Designing a minibinder against an Asgard group NADH:ubiquinone oxidoreductase-like protein

The surface this binder covers is a largely hydrophobic patch of helices and loops, edged with polar and acidic groups. It belongs to the NADH:ubiquinone oxidoreductase-like 20kDa subunit domain-containing protein from the Asgard group. The binder is a helical miniprotein of 65 residues. All structures and binding effects here are computed, not measured, and may be mistaken.

Target sequence: MKLRFLITSLTSCTGCITALISLDIFPQFLERTKIEHFPFIFDNLNIKECDIALVEGCVSEKNQIKYLHEIRKNAKKLYAFGTCAAFGGILSLSNKKEAYPISKFVDVDGVIPGCPPPAILLGNCLLKLVENKKLKLNLKNMCSTCPLSNQVPLGLSLTIKKIKPRNDEIQFPEENLSCFLNDEILCLGPVTRDGCDHLCIHYGLPCEGCLGPVSKDFTSNFINFLSLFNLSKDLRKYKGIYNRFSKSLLGGKI

Starting binder: MSIKEIVEEILEKIEYDIEHGHHKYSHEDLQNMEIVKQLIKIFYELGDEEKILGVIKFLERKIWN

Folding the sequences together gives this model.
Amino acid sequence: MKLRFLITSLTSCTGCITALISLDIFPQFLERTKIEHFPFIFDNLNIKECDIALVEGCVSEKNQIKYLHEIRKNAKKLYAFGTCAAFGGILSLSNKKEAYPISKFVDVDGVIPGCPPPAILLGNCLLKLVENKKLKLNLKNMCSTCPLSNQVPLGLSLTIKKIKPRNDEIQFPEENLSCFLNDEILCLGPVTRDGCDHLCIHYGLPCEGCLGPVSKDFTSNFINFLSLFNLSKDLRKYKGIYNRFSKSLLGGKI
Amino acid sequence: MSIKEIVEEILEKIEYDIEHGHHKYSHEDLQNMEIVKQLIKIFYELGDEEKILGVIKFLERKIWN
């Protein structure tokens, strides 16, 4: 019997929906499931009972809280779809409008992290979901499978001077690129969940943390990571440098 | 007109609006047009006429009108 899905968005850029429908396996997902609610397809706004709800985006308006509670009431399992829904994402950096992860208002059964979720991670999550299985997210950080992992500095106090290489300094892993921390370039890989196949690193760019924290102890782990190095004066003026995707989890402390 | 001809005409209009409609449509509307375009193509490949019509209805009600 096919599981019933609800797929919807709160305040979002719709990038997670785009990632979903762009998957090679999306047609097979459609054939193996029954979609009860998806505003792009169905005009009926009544929320029907469903087995799995995927909610993209953050909460930024009061009417969204009522909508979210109605979804929670009718869904057997509810997942935060994307980093905005799971952790607040980029929108949580705005000073003009508060944006919250959906878990502030309802209990969630799991998260599908990423901004947007990488195709391999999202595909594996969908395969679990169509079989009504729990998601098993990677418990290791980005460094565990990073192509630069054998060059990570050990136990040294570091000064960080850049958040990315200059365009003429970009090197690739195949060209004897060293770990970005060795070159005084900030990389959030140590505090970020593995699962994107290091796409940014393969293009010569450090991790910015879009997959979010590995564990519930994110604040403690993040503070310990920051204790390993100092920022130069130029970088101390950047807001959100450490928490671009997860400011709401840190409570604004950093 | 056949469903094939209707879909081809609508996709052509969507592609035109995405390329030339930055003065008429918001960024959100243009992103929703990209999603609509992909959904129509997917449902056409699957032969799901009911869902094609639902996506076209969304486009007409929420974006074009």

At the start, the binder's second helix lays N32, I35, Q38 and L39 across a patch centered on target I21 and F40. Further along, binder I42, F43 and L46 cover target F26, L30, E31 and I41. The third helix rests K51, V55 and F58 on the target loop from P39 to I41, while binder K57 and R61 form salt bridges with target D43. Each step alters the incumbent, the best design so far, and is judged against it.

Step 1. Q: What does L39->K do? A: It is predicted to diminish binding greatly, so the starting design stays. Binder L39, in the second helix, sits against target I21, F38 and F40, and with lysine there the binder has no reliable placement. The likely cost is burying a charge among hydrophobic side chains that cannot compensate for it.

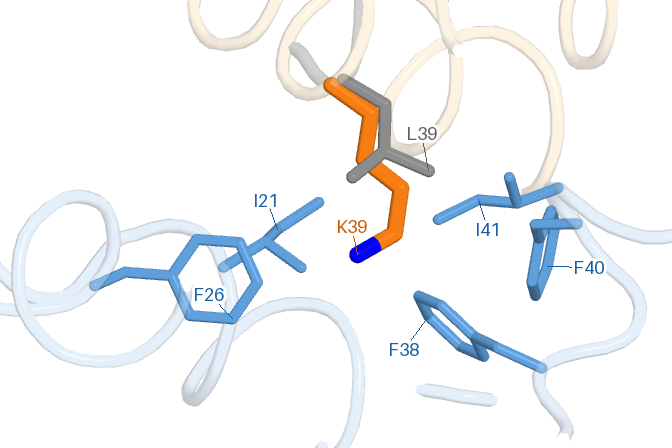
L39->K laid onto the earlier design's pose, with the old side chain gray, the new one orange and target I21, F26, F38, F40 and I41 blue. Throughout, dashed lines are the polar contacts of just the one model drawn; a bond that most other predictions lack is treated as absent in the text.

Step 2. Q: How does N32->M + I35->T fare? A: The pair is expected to hurt badly and is dropped. In the second helix, binder N32 lies against target F40, and binder I35 against target I17, I21 and F40. The variant cannot be docked with confidence. Threonine is smaller and more polar than isoleucine and may cover this patch poorly, but either change could be responsible.

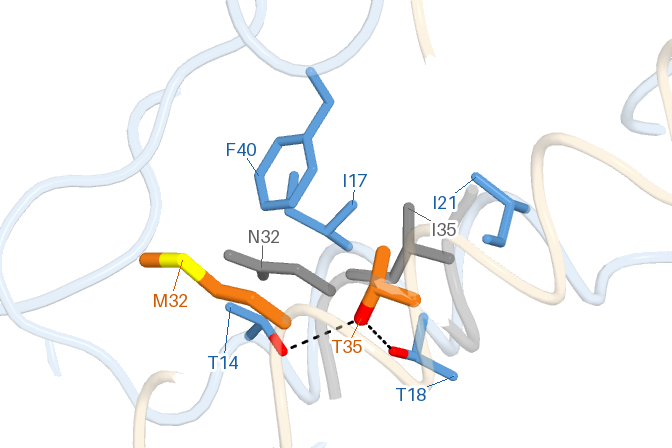
N32->M + I35->T, shown with target T14, I17, T18, I21 and F40.

Step 3. Q: What follows from F58->L? A: This variant is predicted to bind far more weakly, and the incumbent stands. The ring of binder F58, in the third helix, rests on target P39 and F40, whereas leucine leaves the binding mode uncertain. Proline and phenylalanine both pair well with a flat aromatic face, which leucine probably cannot imitate.

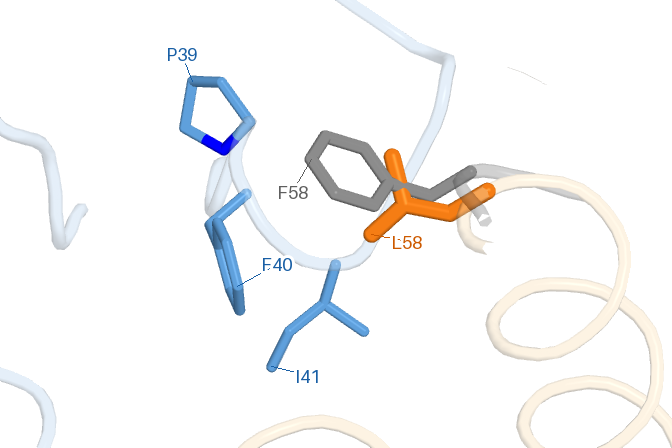
F58->L beside target P39, F40 and I41.

Step 4. Q: What about L39->P + K57->H? A: Together they are predicted to diminish binding sharply, and neither is kept. They replace the leucine that meets target I21, F38 and F40 and the lysine that pairs with target D43, and no trustworthy complex emerges. Proline may disrupt the second helix, and the mostly neutral histidine is a poor salt bridge partner, but their effects cannot be separated.

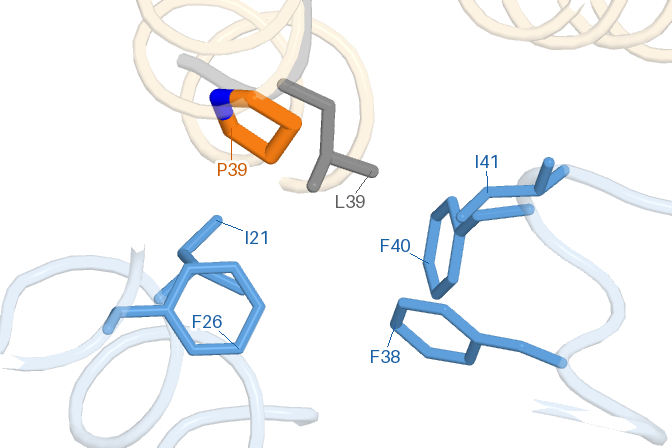
L39->P laid onto the earlier design's pose, among target I21, F26, F38, F40 and I41.

Step 5. Q: How does the design respond to K51->Y? A: The change is expected to hurt a great deal and is discarded. Binder K51, in the third helix, lies along target I41, while the tyrosine variant finds no dependable position. A slim, flexible side chain may fit here where a rigid ring does not.

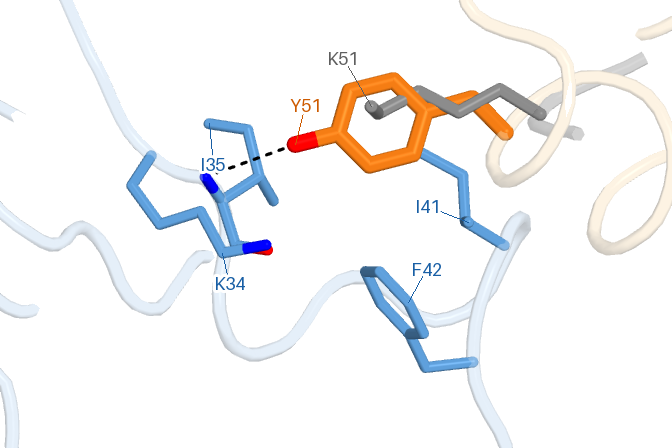
K51->Y with target K34, I35, I41 and F42.

Step 6. Q: What is the effect of K37->R + F58->Y? A: The design is predicted to bind more tightly and becomes the incumbent, carrying both changes. Binder position 37, in the second helix, has no lasting contact with the target as either residue. Binder Y58 keeps an aromatic ring on target P39 and F40, while binder L46 eases away from target L30 and E31. These contacts do not explain the gain, and neither change can take the credit alone.

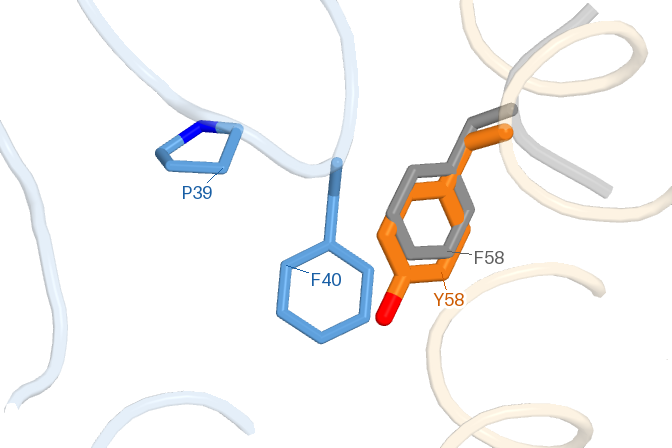
F58->Y next to target P39 and F40.

Step 7. Q: What happens with V55->Y? A: The variant is predicted to bind much more weakly and is set aside. Binder V55, in the third helix, contacts target I41. The tyrosine instead meets target P27, with the binder in a different pose. This suggests that the original arrangement has too little room for a large ring.

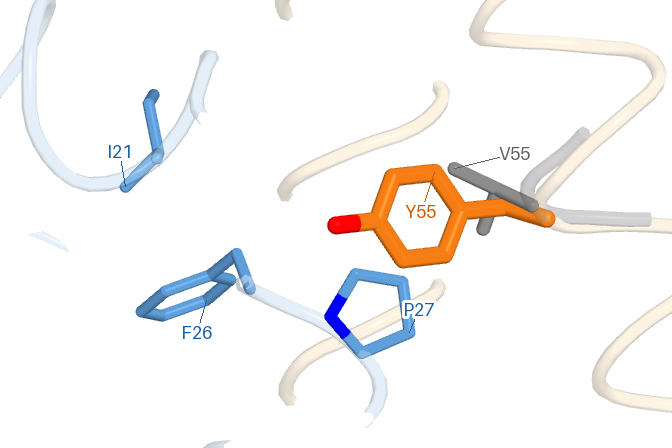
V55->Y with the old binder laid onto the new pose, near target I21, F26 and P27.

Step 8. Q: Where does F43->L lead? A: Predicted binding is essentially unchanged, and the incumbent keeps F43. This second-helix ring rests against target L30 and I41, which leucine only grazes. Binder L39 picks up target F26, and binder I42 and L46 reach target P27. Meanwhile binder I35 loses target I17, binder Y58 loses target P39, and binder K57 gives up its salt bridge to target D43. The gains and losses plausibly cancel.

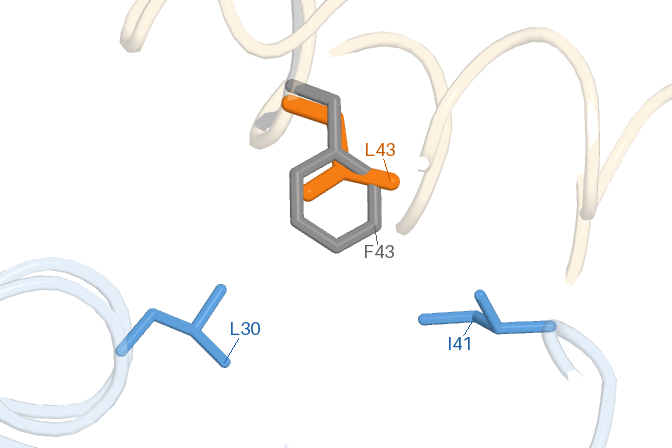
F43->L alongside target L30 and I41.

Step 9. Q: What comes of V36->M + V55->F? A: The combination is expected to hurt severely, so it is not carried forward. Binder V36, in the second helix, only brushes target F40, and binder V55 sits on target I41. With both enlarged, the binder cannot be placed convincingly. Crowding at position 55 would agree with step 7, though the methionine may contribute.

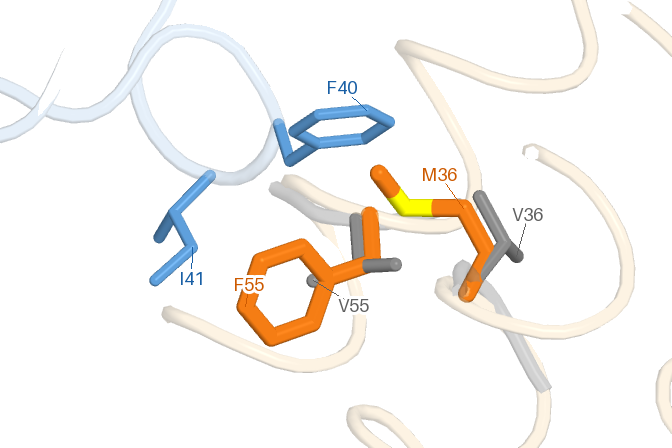
V36->M + V55->F laid onto the earlier design's pose, by target F40 and I41.

Step 10. Q: How does L46->R turn out? A: It is predicted to diminish binding greatly, and leucine stays. In the incumbent, binder L46, at the end of the second helix, just skims target L30 and E31. Arginine lies against target L30, hydrogen bonds to the backbone of target P27 and forms a salt bridge with target E31. The contacts do not account for the loss, a reminder that added interactions need not make a better design.

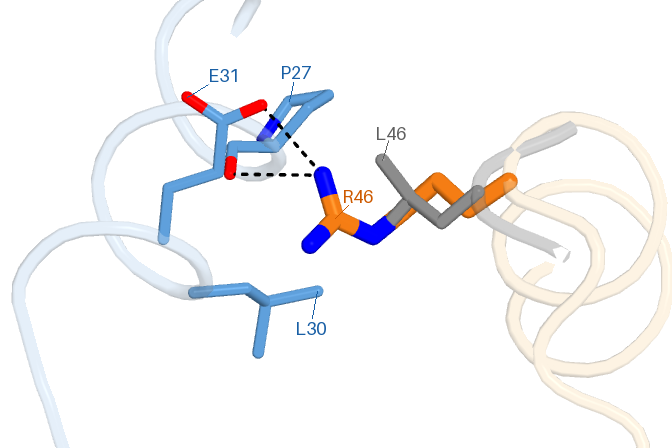
L46->R with target P27, L30 and E31.

Step 11. Q: What does Q38->I do? A: This change is predicted to boost binding and joins the incumbent. Binder Q38, in the second helix, touches target I21 and hydrogen bonds to target S22. Isoleucine gives up that bond but stays on target I21, and binder I35 now reaches target T14. A nonpolar partner for target I21 seems to be worth more than a hydrogen bond that water could also supply.

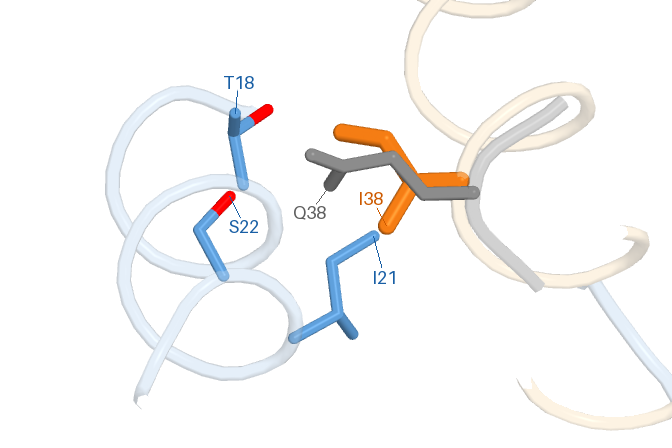
Q38->I near target T18, I21 and S22.

Step 12. Q: How does Y25->H + V55->I fare? A: The design is predicted to bind far more weakly, and both changes are dropped. Binder position 25, in a loop, makes no consistent contact before or after. Binder I55 only grazes target F40 and I41, where valine sat firmly on I41, although binder K51 gains target F42. Even one extra carbon may be too much at position 55, but an indirect effect of the loop change cannot be excluded.

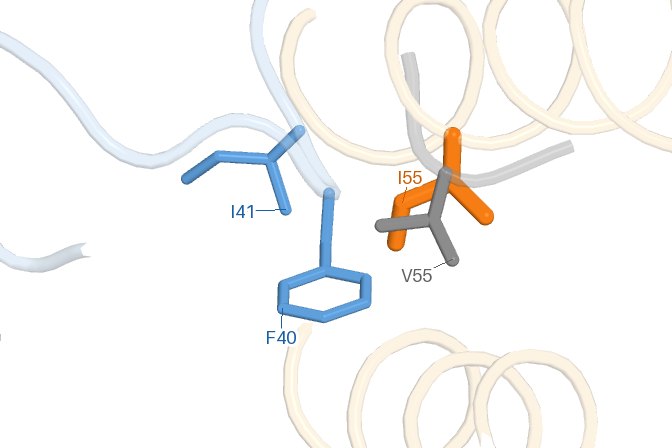
V55->I beside target F40 and I41.

Step 13. Q: What about F43->I? A: It is expected to hurt greatly, leaving the incumbent in place. Binder F43 covers target L30 and I41, and isoleucine there yields no credible bound structure. Since the equally sized leucine is tolerated, shape is the likelier cause. Isoleucine branches next to the backbone and may fit the helix or reach the target less well.

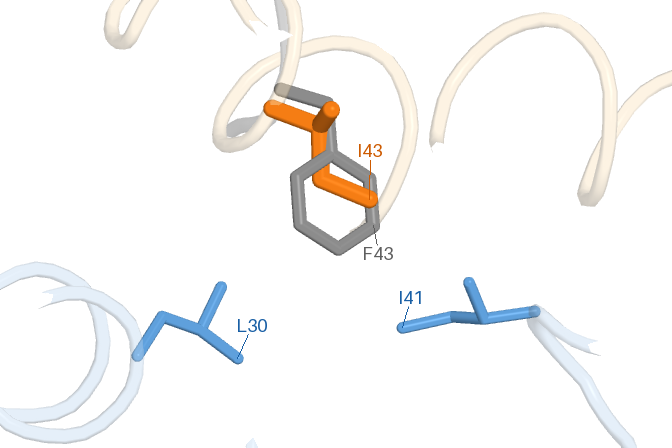
F43->I with target L30 and I41.

Step 14. Q: What follows from E28->Q? A: The change is expected to help, and the variant becomes the incumbent. Binder E28, early in the second helix, has no stable hold on the target. Glutamine rests against target C13 and hydrogen bonds to its backbone and to target T14. Elsewhere, binder K51 gains target F42 and binder L39 loses target F38. An amide can donate hydrogen bonds where a carboxylate cannot, which probably lets it engage this loop.

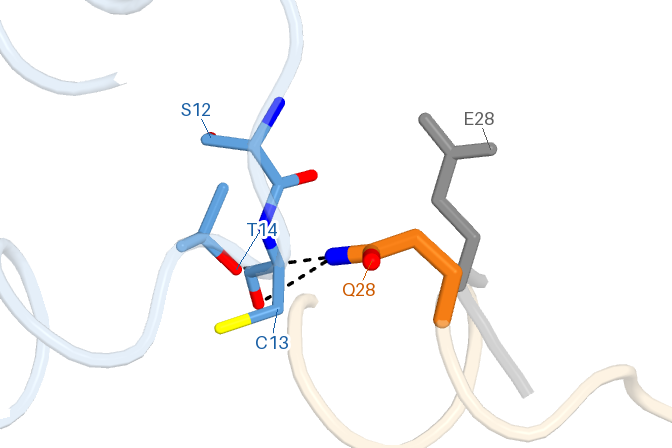
E28->Q by target S12, C13 and T14.

Step 15. Q: What is the effect of G54->E? A: It is predicted to diminish binding steeply, so glycine is retained. Binder G54, in the third helix, lies just within reach of target F40 and I41. Glutamate meets target F42, binder L39 and I42 gain target I41 and P27 respectively, and binder Y58 hydrogen bonds to the backbone of target F40. However, binder Q28 loses its whole grip on target C13 and T14. A side chain here may lever the binder away from that loop.

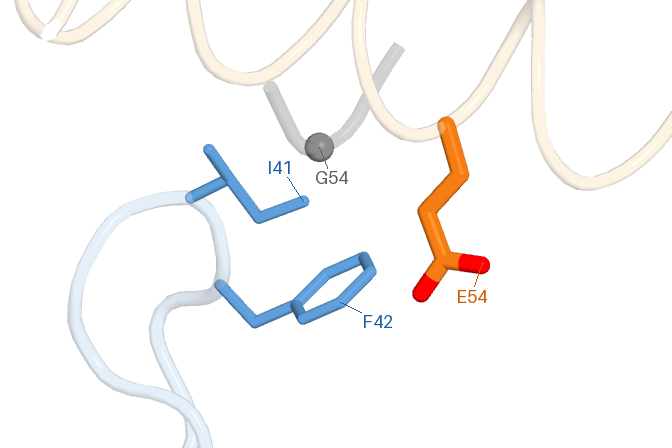
G54->E next to target I41 and F42.

Step 16. Q: What happens with N32->F? A: The variant is predicted to bind much more weakly and is not kept. In the incumbent, binder N32 hydrogen bonds to target T14 as well as lying against target F40. With phenylalanine, the binder's position is unresolved. The ring cannot make that bond and may be too bulky. A preference for a small polar residue would also fit the methionine variant of step 2.

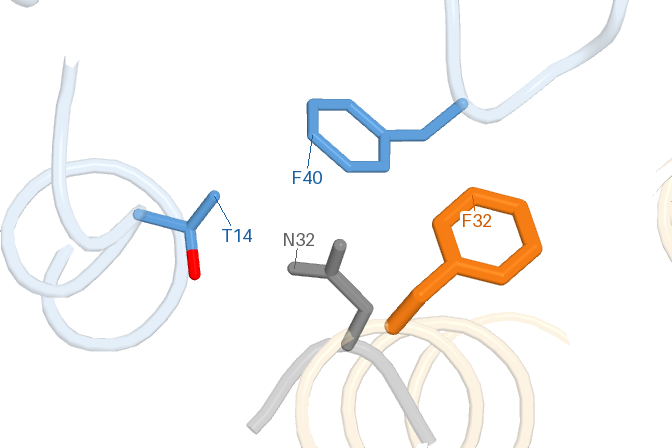
N32->F shown with target T14 and F40.

The best design overall is the incumbent from step 14, which carries E28->Q + K37->R + Q38->I + F58->Y. It is predicted to bind far more tightly than the start, and its interface is modelled with confidence.

Final binder: MSIKEIVEEILEKIEYDIEHGHHKYSHQDLQNMEIVRILIKIFYELGDEEKILGVIKYLERKIWN

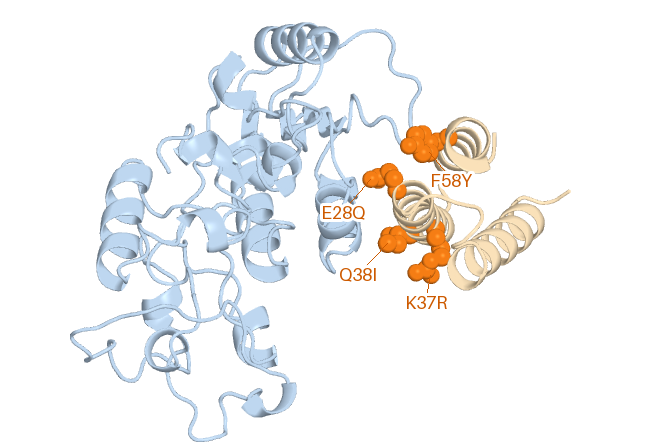
The whole final complex, with the target pale blue, the binder pale orange and the side chains that differ from the start as orange spheres.

What does this target want from a binder? The predictions favor a hydrophobic stripe along the second helix. Binder I35 and L39 cover target I21 and F40, binder I38 adds to the cover on target I21, and binder I42 meets target F26. Binder position 43, facing target L30 and I41, accepts phenylalanine or leucine. Near the start of that helix, neutral amides are favored: binder Q28 and N32 hydrogen bond to the target loop at C13 and T14, and binder Q31, never varied, bonds to target T18.

On the third helix, the predictions favor an aromatic ring at 58 against target P39 and F40, and the small G54 and V55 beside target I41. Binder K51 lies along target I41 and F42. Binder K57 pairs with target D43, though its contribution is never tested alone.

The predictions argue against lysine at binder position 39, isoleucine at 43, arginine at 46, glutamate at 54, leucine at 58, and bulky rings at 32, 51 or 55. Threonine at 35, proline at 39 and isoleucine at 55 are also suspect, with less certainty, because each appears only alongside another change.